The target is thioredoxin from Actinomycetes.

Target sequence: MSDQHDETDRETGEDFLDGNVLGGELSAVFVRDLTGAYGRCGGCGHDGPVPAVRVWTAGPGIVARCQGCDHVLLRLVQTDTHLMLDASGFAEIRWPLE

Starting binder sequence: PYYIFGMPEEDAANLIEKGVKTGKTDDAVKEIMKRSNNVEFSDRVFGYSDIAYILVKLKQKDILEELIKREKNPELKKLLKKFKKRAFN

Backbone model:
Amino acid sequence: MSDQHDETDRETGEDFLDGNVLGGELSAVFVRDLTGAYGRCGGCGHDGPVPAVRVWTAGPGIVARCQGCDHVLLRLVQTDTHLMLDASGFAEIRWPLE
Amino acid sequence: PYYIFGMPEEDAANLIEKGVKTGKTDDAVKEIMKRSNNVEFSDRVFGYSDIAYILVKLKQKDILEELIKREKNPELKKLLKKFKKRAFN
């Protein structure tokens, strides 16, 4: 419900989106659409579809966290000079090949 | 455990909360800047992203403004200004 967008600071606090937003945000990084992938958390071992992660986009970049243990899985930040990805919180990312 | 500027995430949150509760946000800002200046550029970028999440949760626009004032690296200063606009309008 948080993407209802009445466009202001009137949202109710933390504004997490599901991982479907990563498709657009990471399209410059991954040739394959990340929303079609599965990921395994390096913190707790939870394995699931990338869209199931919790994503926060209101900072200088984006942060994706494990829905099971809240471990930071991925951070993406763009500066004037670099597009910076940290995905070390994922133990594995995989795409089905069908 | 997850670390922000070389401190555990919960310690970073506690630093900011203590500054807010006691009215000594300048002490929190000084510690954040000290730790930020002690890490490499990429860790400064990610660390500021991580701090930004805490500042939004605690509605601390003033702390963010002070970080912007004190940041001497022009690229990082611009990054923090972008965050302020996105998160606090």

Every structure here, and the effect of every sequence change, is a computed prediction rather than a measurement.

The first variant is E75S+F88T, both in the binder's helix 5. E75 hydrogen-bonds to target T79 and T81 and to the backbone of D80 and T81, while F88 has no lasting contact. Computed against the starting design, the pair is negative for binding. The model cannot place this variant reliably. Serine may be too short to keep the hydrogen bonds, but the two changes cannot be judged separately.

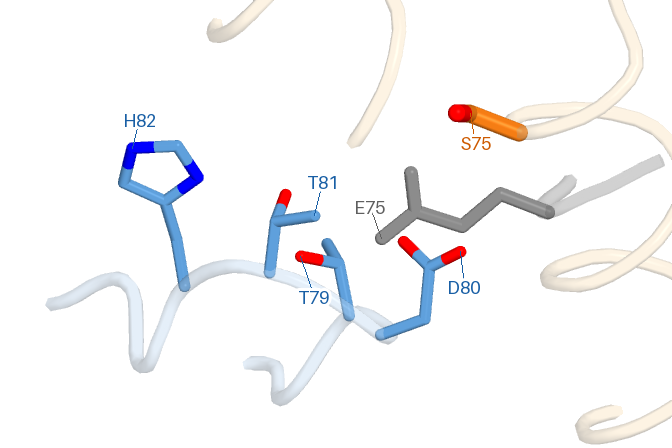
E75S near target T79, D80, T81 and H82, with the old side chain gray, the new one orange and target residues blue. Throughout, dashed lines are the polar contacts of just the one model drawn; the text follows the consensus of the predictions, so the two can differ.

V45L+A87Y alters V45 in helix 3, which rests against target V77, T79 and M84, and A87 in helix 5, which has no regular partner. With both in place, the binder is predicted to underperform the running best by a wide margin. No dependable bound structure emerges, so contacts cannot show which change is responsible.

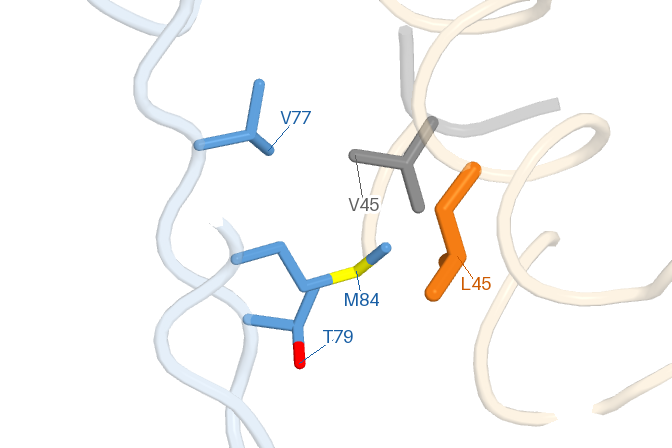
V45L beside target V77, T79 and M84.

L79P+A87L pairs another change at A87 with one at L79, a helix 5 residue lying against target P60 and V77. According to the structural model, the pair decreases binding. The binder's placement becomes uncertain. Proline tends to break helices and would remove the leucine's hydrophobic surface, though A87L may also contribute.

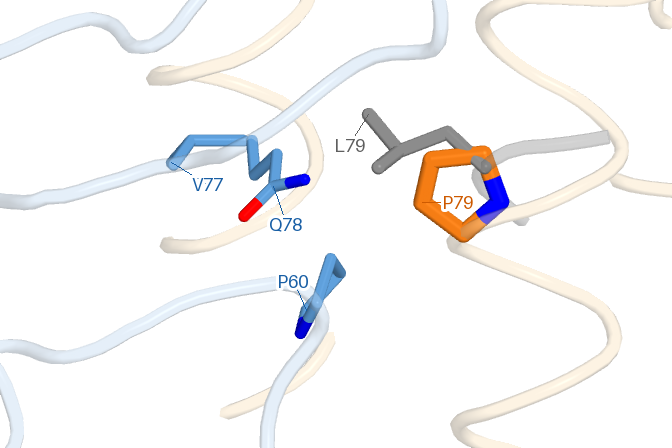
L79P beside target P60, V77 and Q78.

Y2L replaces a loop tyrosine that touches target V72 and R75 and hydrogen-bonds to the latter. The variant's predicted affinity seems about the same as that of the running best. Leucine keeps only the V72 contact, suggesting that the tyrosine's bond to R75 is dispensable.

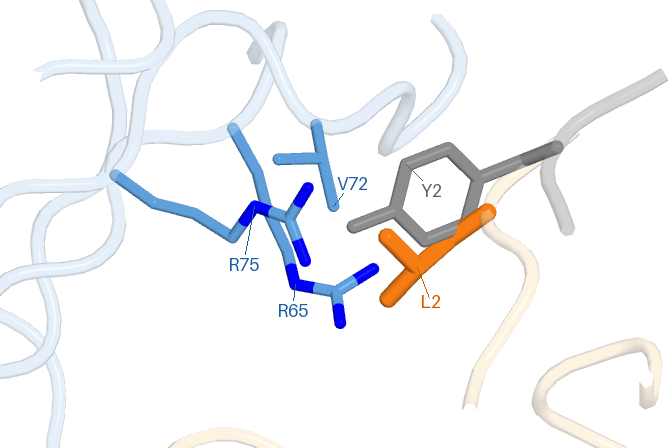
Y2L near target R65, V72 and R75.

S42W enlarges a helix 3 serine that only grazes target M84. When it is tried, binding holds roughly steady, per the model. Tryptophan lies against target H82 and M84, but binder E75 loses its packing and backbone hydrogen bond with target T81. The gain and loss may cancel.

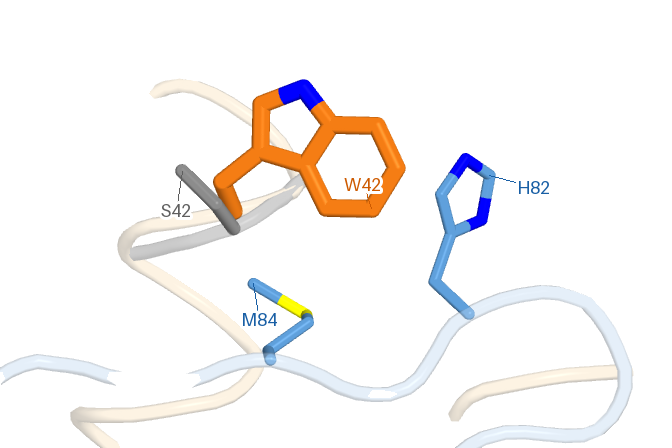
S42W beside target H82 and M84.

S49V changes a helix 3 serine just within reach of target P60, G61 and V77. With this change included, the binder is expected to track the running best closely. Valine settles against V77, but that hydrophobic contact alone apparently adds little.

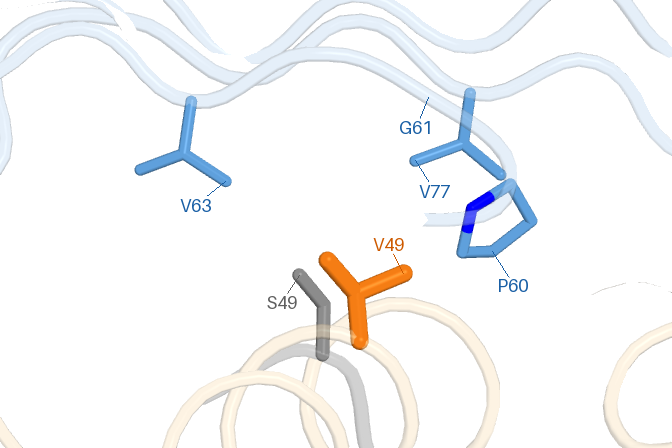
S49V among target P60, G61, V63 and V77.

A87Y now comes alone, at the helix 5 alanine that makes no consistent contact. Computed against the running best, it is negative for binding. There is no trustworthy structure to explain why. The loss is smaller than with V45L+A87Y, which suggests that both changes contributed there.

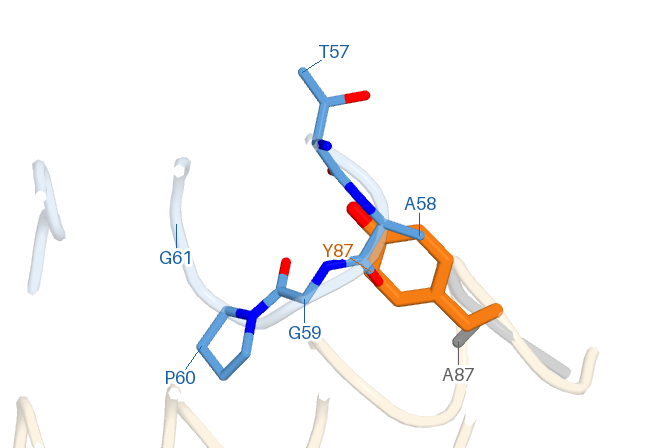
A87Y, laid onto the earlier design's pose, near target T57, A58, G59, P60 and G61.

F46D replaces a helix 3 phenylalanine that spreads across target strand residues R75, V77, M84, L85 and D86. With F46D in place, the binder falls far below the running best in predicted binding. The model settles on no clear arrangement, probably because a small, charged side chain cannot cover the hydrophobic patch under the ring.

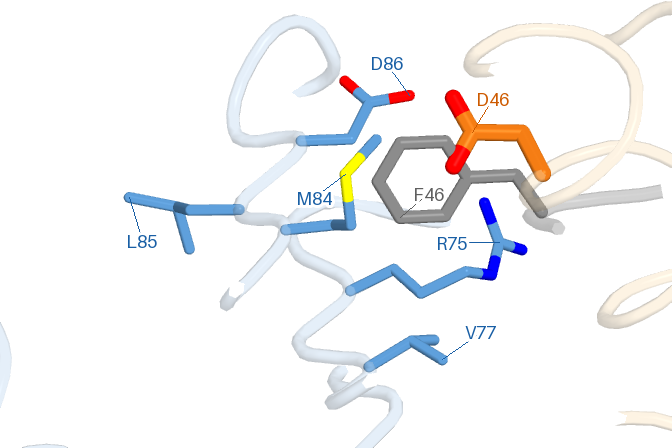
F46D over target R75, V77, M84, L85 and D86.

V56W changes a helix 3 valine with no stable target contact. According to the structural model, it increases binding, and this variant replaces the starting design as the running best. The new tryptophan reaches target D15, F16 and the target's own W56. Binder Y53 also gains contact with target R65, and binder K82 meets target P60 and hydrogen-bonds to its backbone. The large ring likely covers surface that valine could not reach, extending the interface.

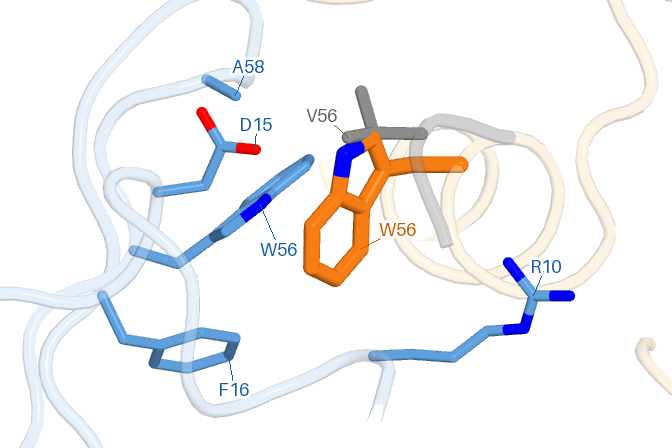
Binder V56W near target R10, D15, F16, W56 and A58.

F46D returns, now alongside V56W, again removing the ring that covers target R75, V77, M84, L85 and D86. The variant's predicted affinity appears lower than that of the running best. Aspartate forms a salt bridge with R75, but it sits near the like charge of D86 and gives up the hydrophobic contacts. Binder V45 and K82 also lose their packing against target T79 and P60, respectively. A salt bridge seems a poor exchange for the ring.

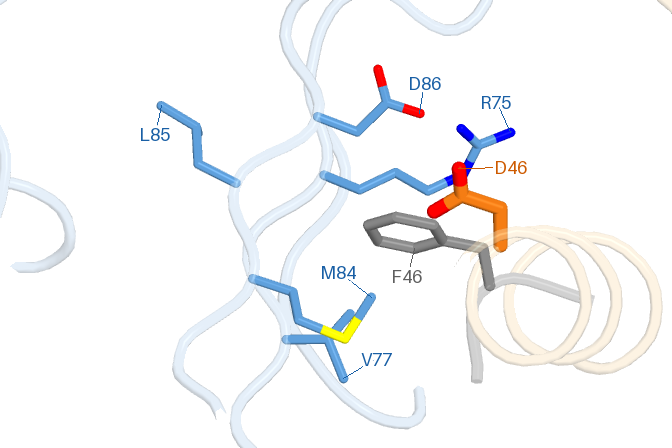
F46D with target R75, V77, M84, L85 and D86 around it.

R86L replaces a helix 5 arginine that leans on target A58 and hydrogen-bonds to the backbone of G59. When it is tried, modelled binding drops. Leucine touches target G59 and P60, but its side chain cannot donate a hydrogen bond, which may explain the loss. Binder K82 also loses its bond to the target P60 backbone, and binder F83 parts from target W56.

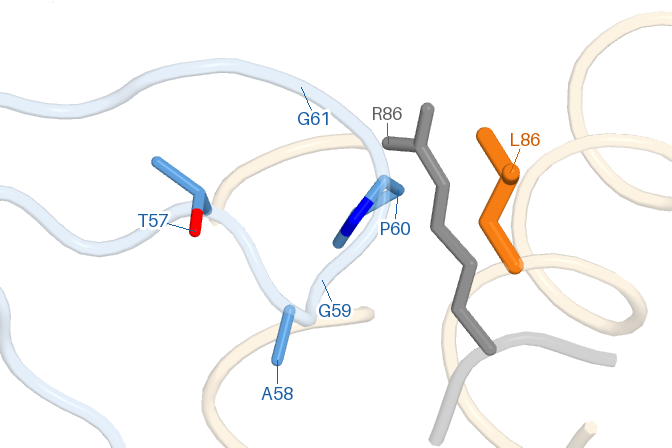
R86L along target T57, A58, G59, P60 and G61.

S49R puts a long, charged side chain where serine now brushes target W56, P60, V63 and V77. As long as it is included, the binder is expected to underperform the running best. Arginine hydrogen-bonds to the target P60 backbone and contacts P60, G61, V63 and V77, but the binder shifts. Its Y53 leaves target F16 and R65, and its W56 leaves target D15. Making room for arginine probably costs more than the new contacts return.

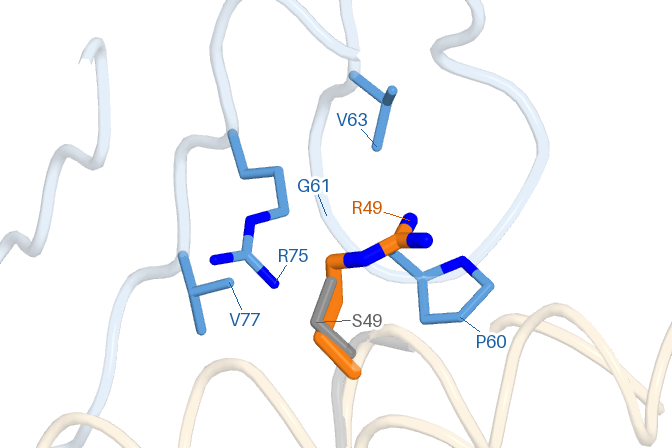
S49R among target P60, G61, V63, R75 and V77.

V45F enlarges the valine that sits against target V77, T79 and M84. Computed against the running best, it is essentially flat for binding. Phenylalanine keeps the same partners. Binder F41 and S42 gain contact with target H82 and M84, respectively, while binder W56 loses target F16. Binder E75 and K78 stop packing against target D80, whose negative charge now lies close to that of E75. These effects may balance out.

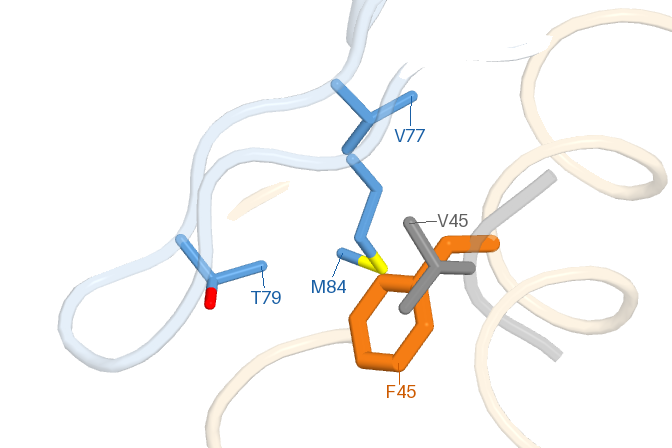
V45F beside target V77, T79 and M84.

R86Q puts a neutral, polar residue in place of the arginine that engages target A58 and the G59 backbone. With R86Q in place, the binder is predicted to underperform the running best. Glutamine touches target P60 and makes no bond to G59. Binder L79 and F83 pick up target T79 and V77, respectively, but binder Y53 and W56 both lose target F16, and Y53 also loses target R65. Since leucine falls short too, arginine's reach and backbone bond probably matter.

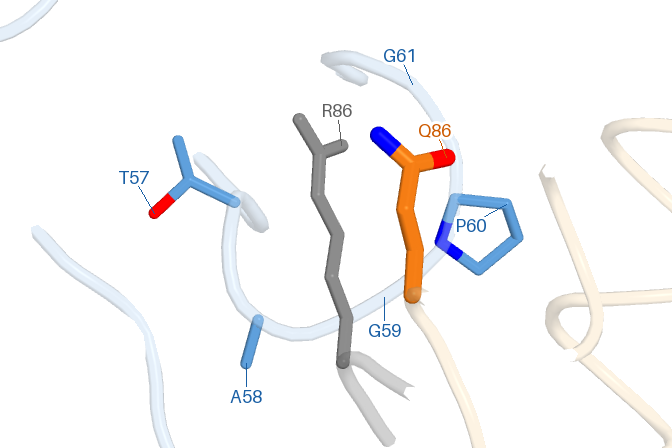
R86Q along target T57, A58, G59, P60 and G61.

S49T adds a methyl group to the serine that lightly touches target W56, P60, V63 and V77. According to the structural model, it increases binding, so it joins V56W in the running best. Threonine nestles against target P60, and binder F83 gains target A58. A small side chain that adds packing while keeping a hydroxyl may suit a site where arginine displaces the binder. The similarly sized valine gave no gain, but it was tried without V56W, so the hydroxyl's role is uncertain.

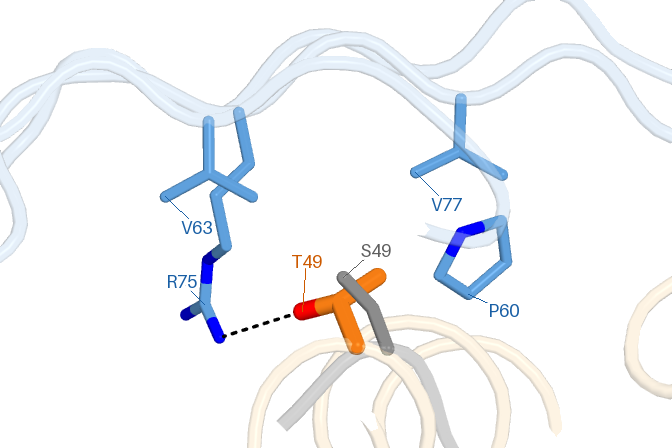
S49T among target P60, V63, R75 and V77.

E75F replaces the glutamate that lies along target T79, D80 and T81 and hydrogen-bonds to that loop. Compared with the running best, the variant has a lower predicted affinity. Phenylalanine retains only packing against T79. The salt bridge from binder K78 to target D80 disappears, as do the contacts of binder V45 with target T79 and binder L79 with target V77. This loop's hydroxyls and backbone amides likely favor a hydrogen-bond acceptor long enough to reach them.

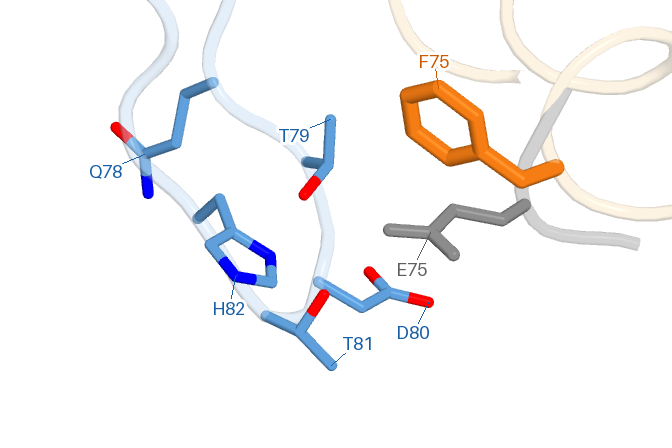
E75F beside target Q78, T79, D80, T81 and H82.

Y2N+V39A changes two binder loop residues: Y2 touches target V72 and hydrogen-bonds to R75, while V39 has no persistent contact. When the pair is tried, binding rises, per the model, and both changes are carried forward. Asparagine keeps the V72 contact, binder T49 gains target V77, and a backbone hydrogen bond between binder F46 and target R75 is lost. These contacts do not clearly explain the gain, and neither change can be credited alone.

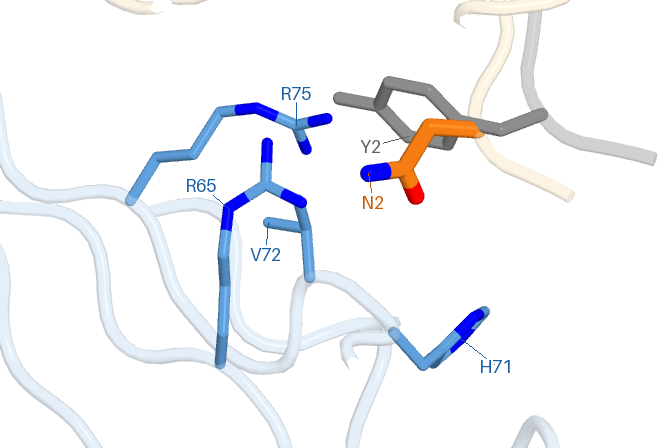
Y2N near target R65, H71, V72 and R75.

The best design overall is Y2N+V39A+S49T+V56W. It has a confidently modelled interface and is predicted to bind far better than the start.

Final binder sequence: PNYIFGMPEEDAANLIEKGVKTGKTDDAVKEIMKRSNNAEFSDRVFGYTDIAYILWKLKQKDILEELIKREKNPELKKLLKKFKKRAFN

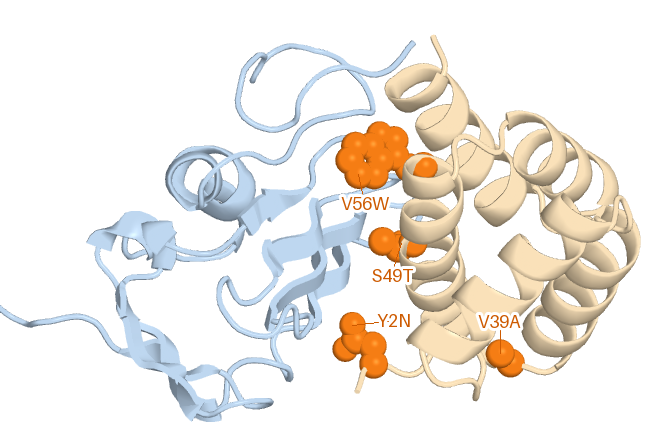
The whole final complex, with the target pale blue, the binder pale orange and side chains that differ from the start as orange spheres.

Against this target, the predictions favor a largely hydrophobic face on binder helix 3. Aromatic F46 covers the target strands around V77 and M84, next to a hydrophobic position 45, where valine suffices. A compact threonine at 49 fits against target P60 and V77. Binder Y53 and W56 extend the aromatic surface to target W56 and the loop from G13 to F16.

Around that face, the predictions favor keeping the polar contacts of helix 5: glutamate at 75 for the target's T79 to T81 loop, and arginine at 86 for its G59 backbone. The best design also keeps binder L79 and F83 against target P60, and salt bridges from binder E9, D50 and K78 to target R65, R75 and D80, respectively. Binder position 2 needs no aromatic ring, and extra bulk at 42 or 45 brings no predicted gain. The changes to avoid are aspartate at 46, arginine at 49, tyrosine at 87, those that remove the hydrogen bonds at 75 or 86, and probably proline within helix 5.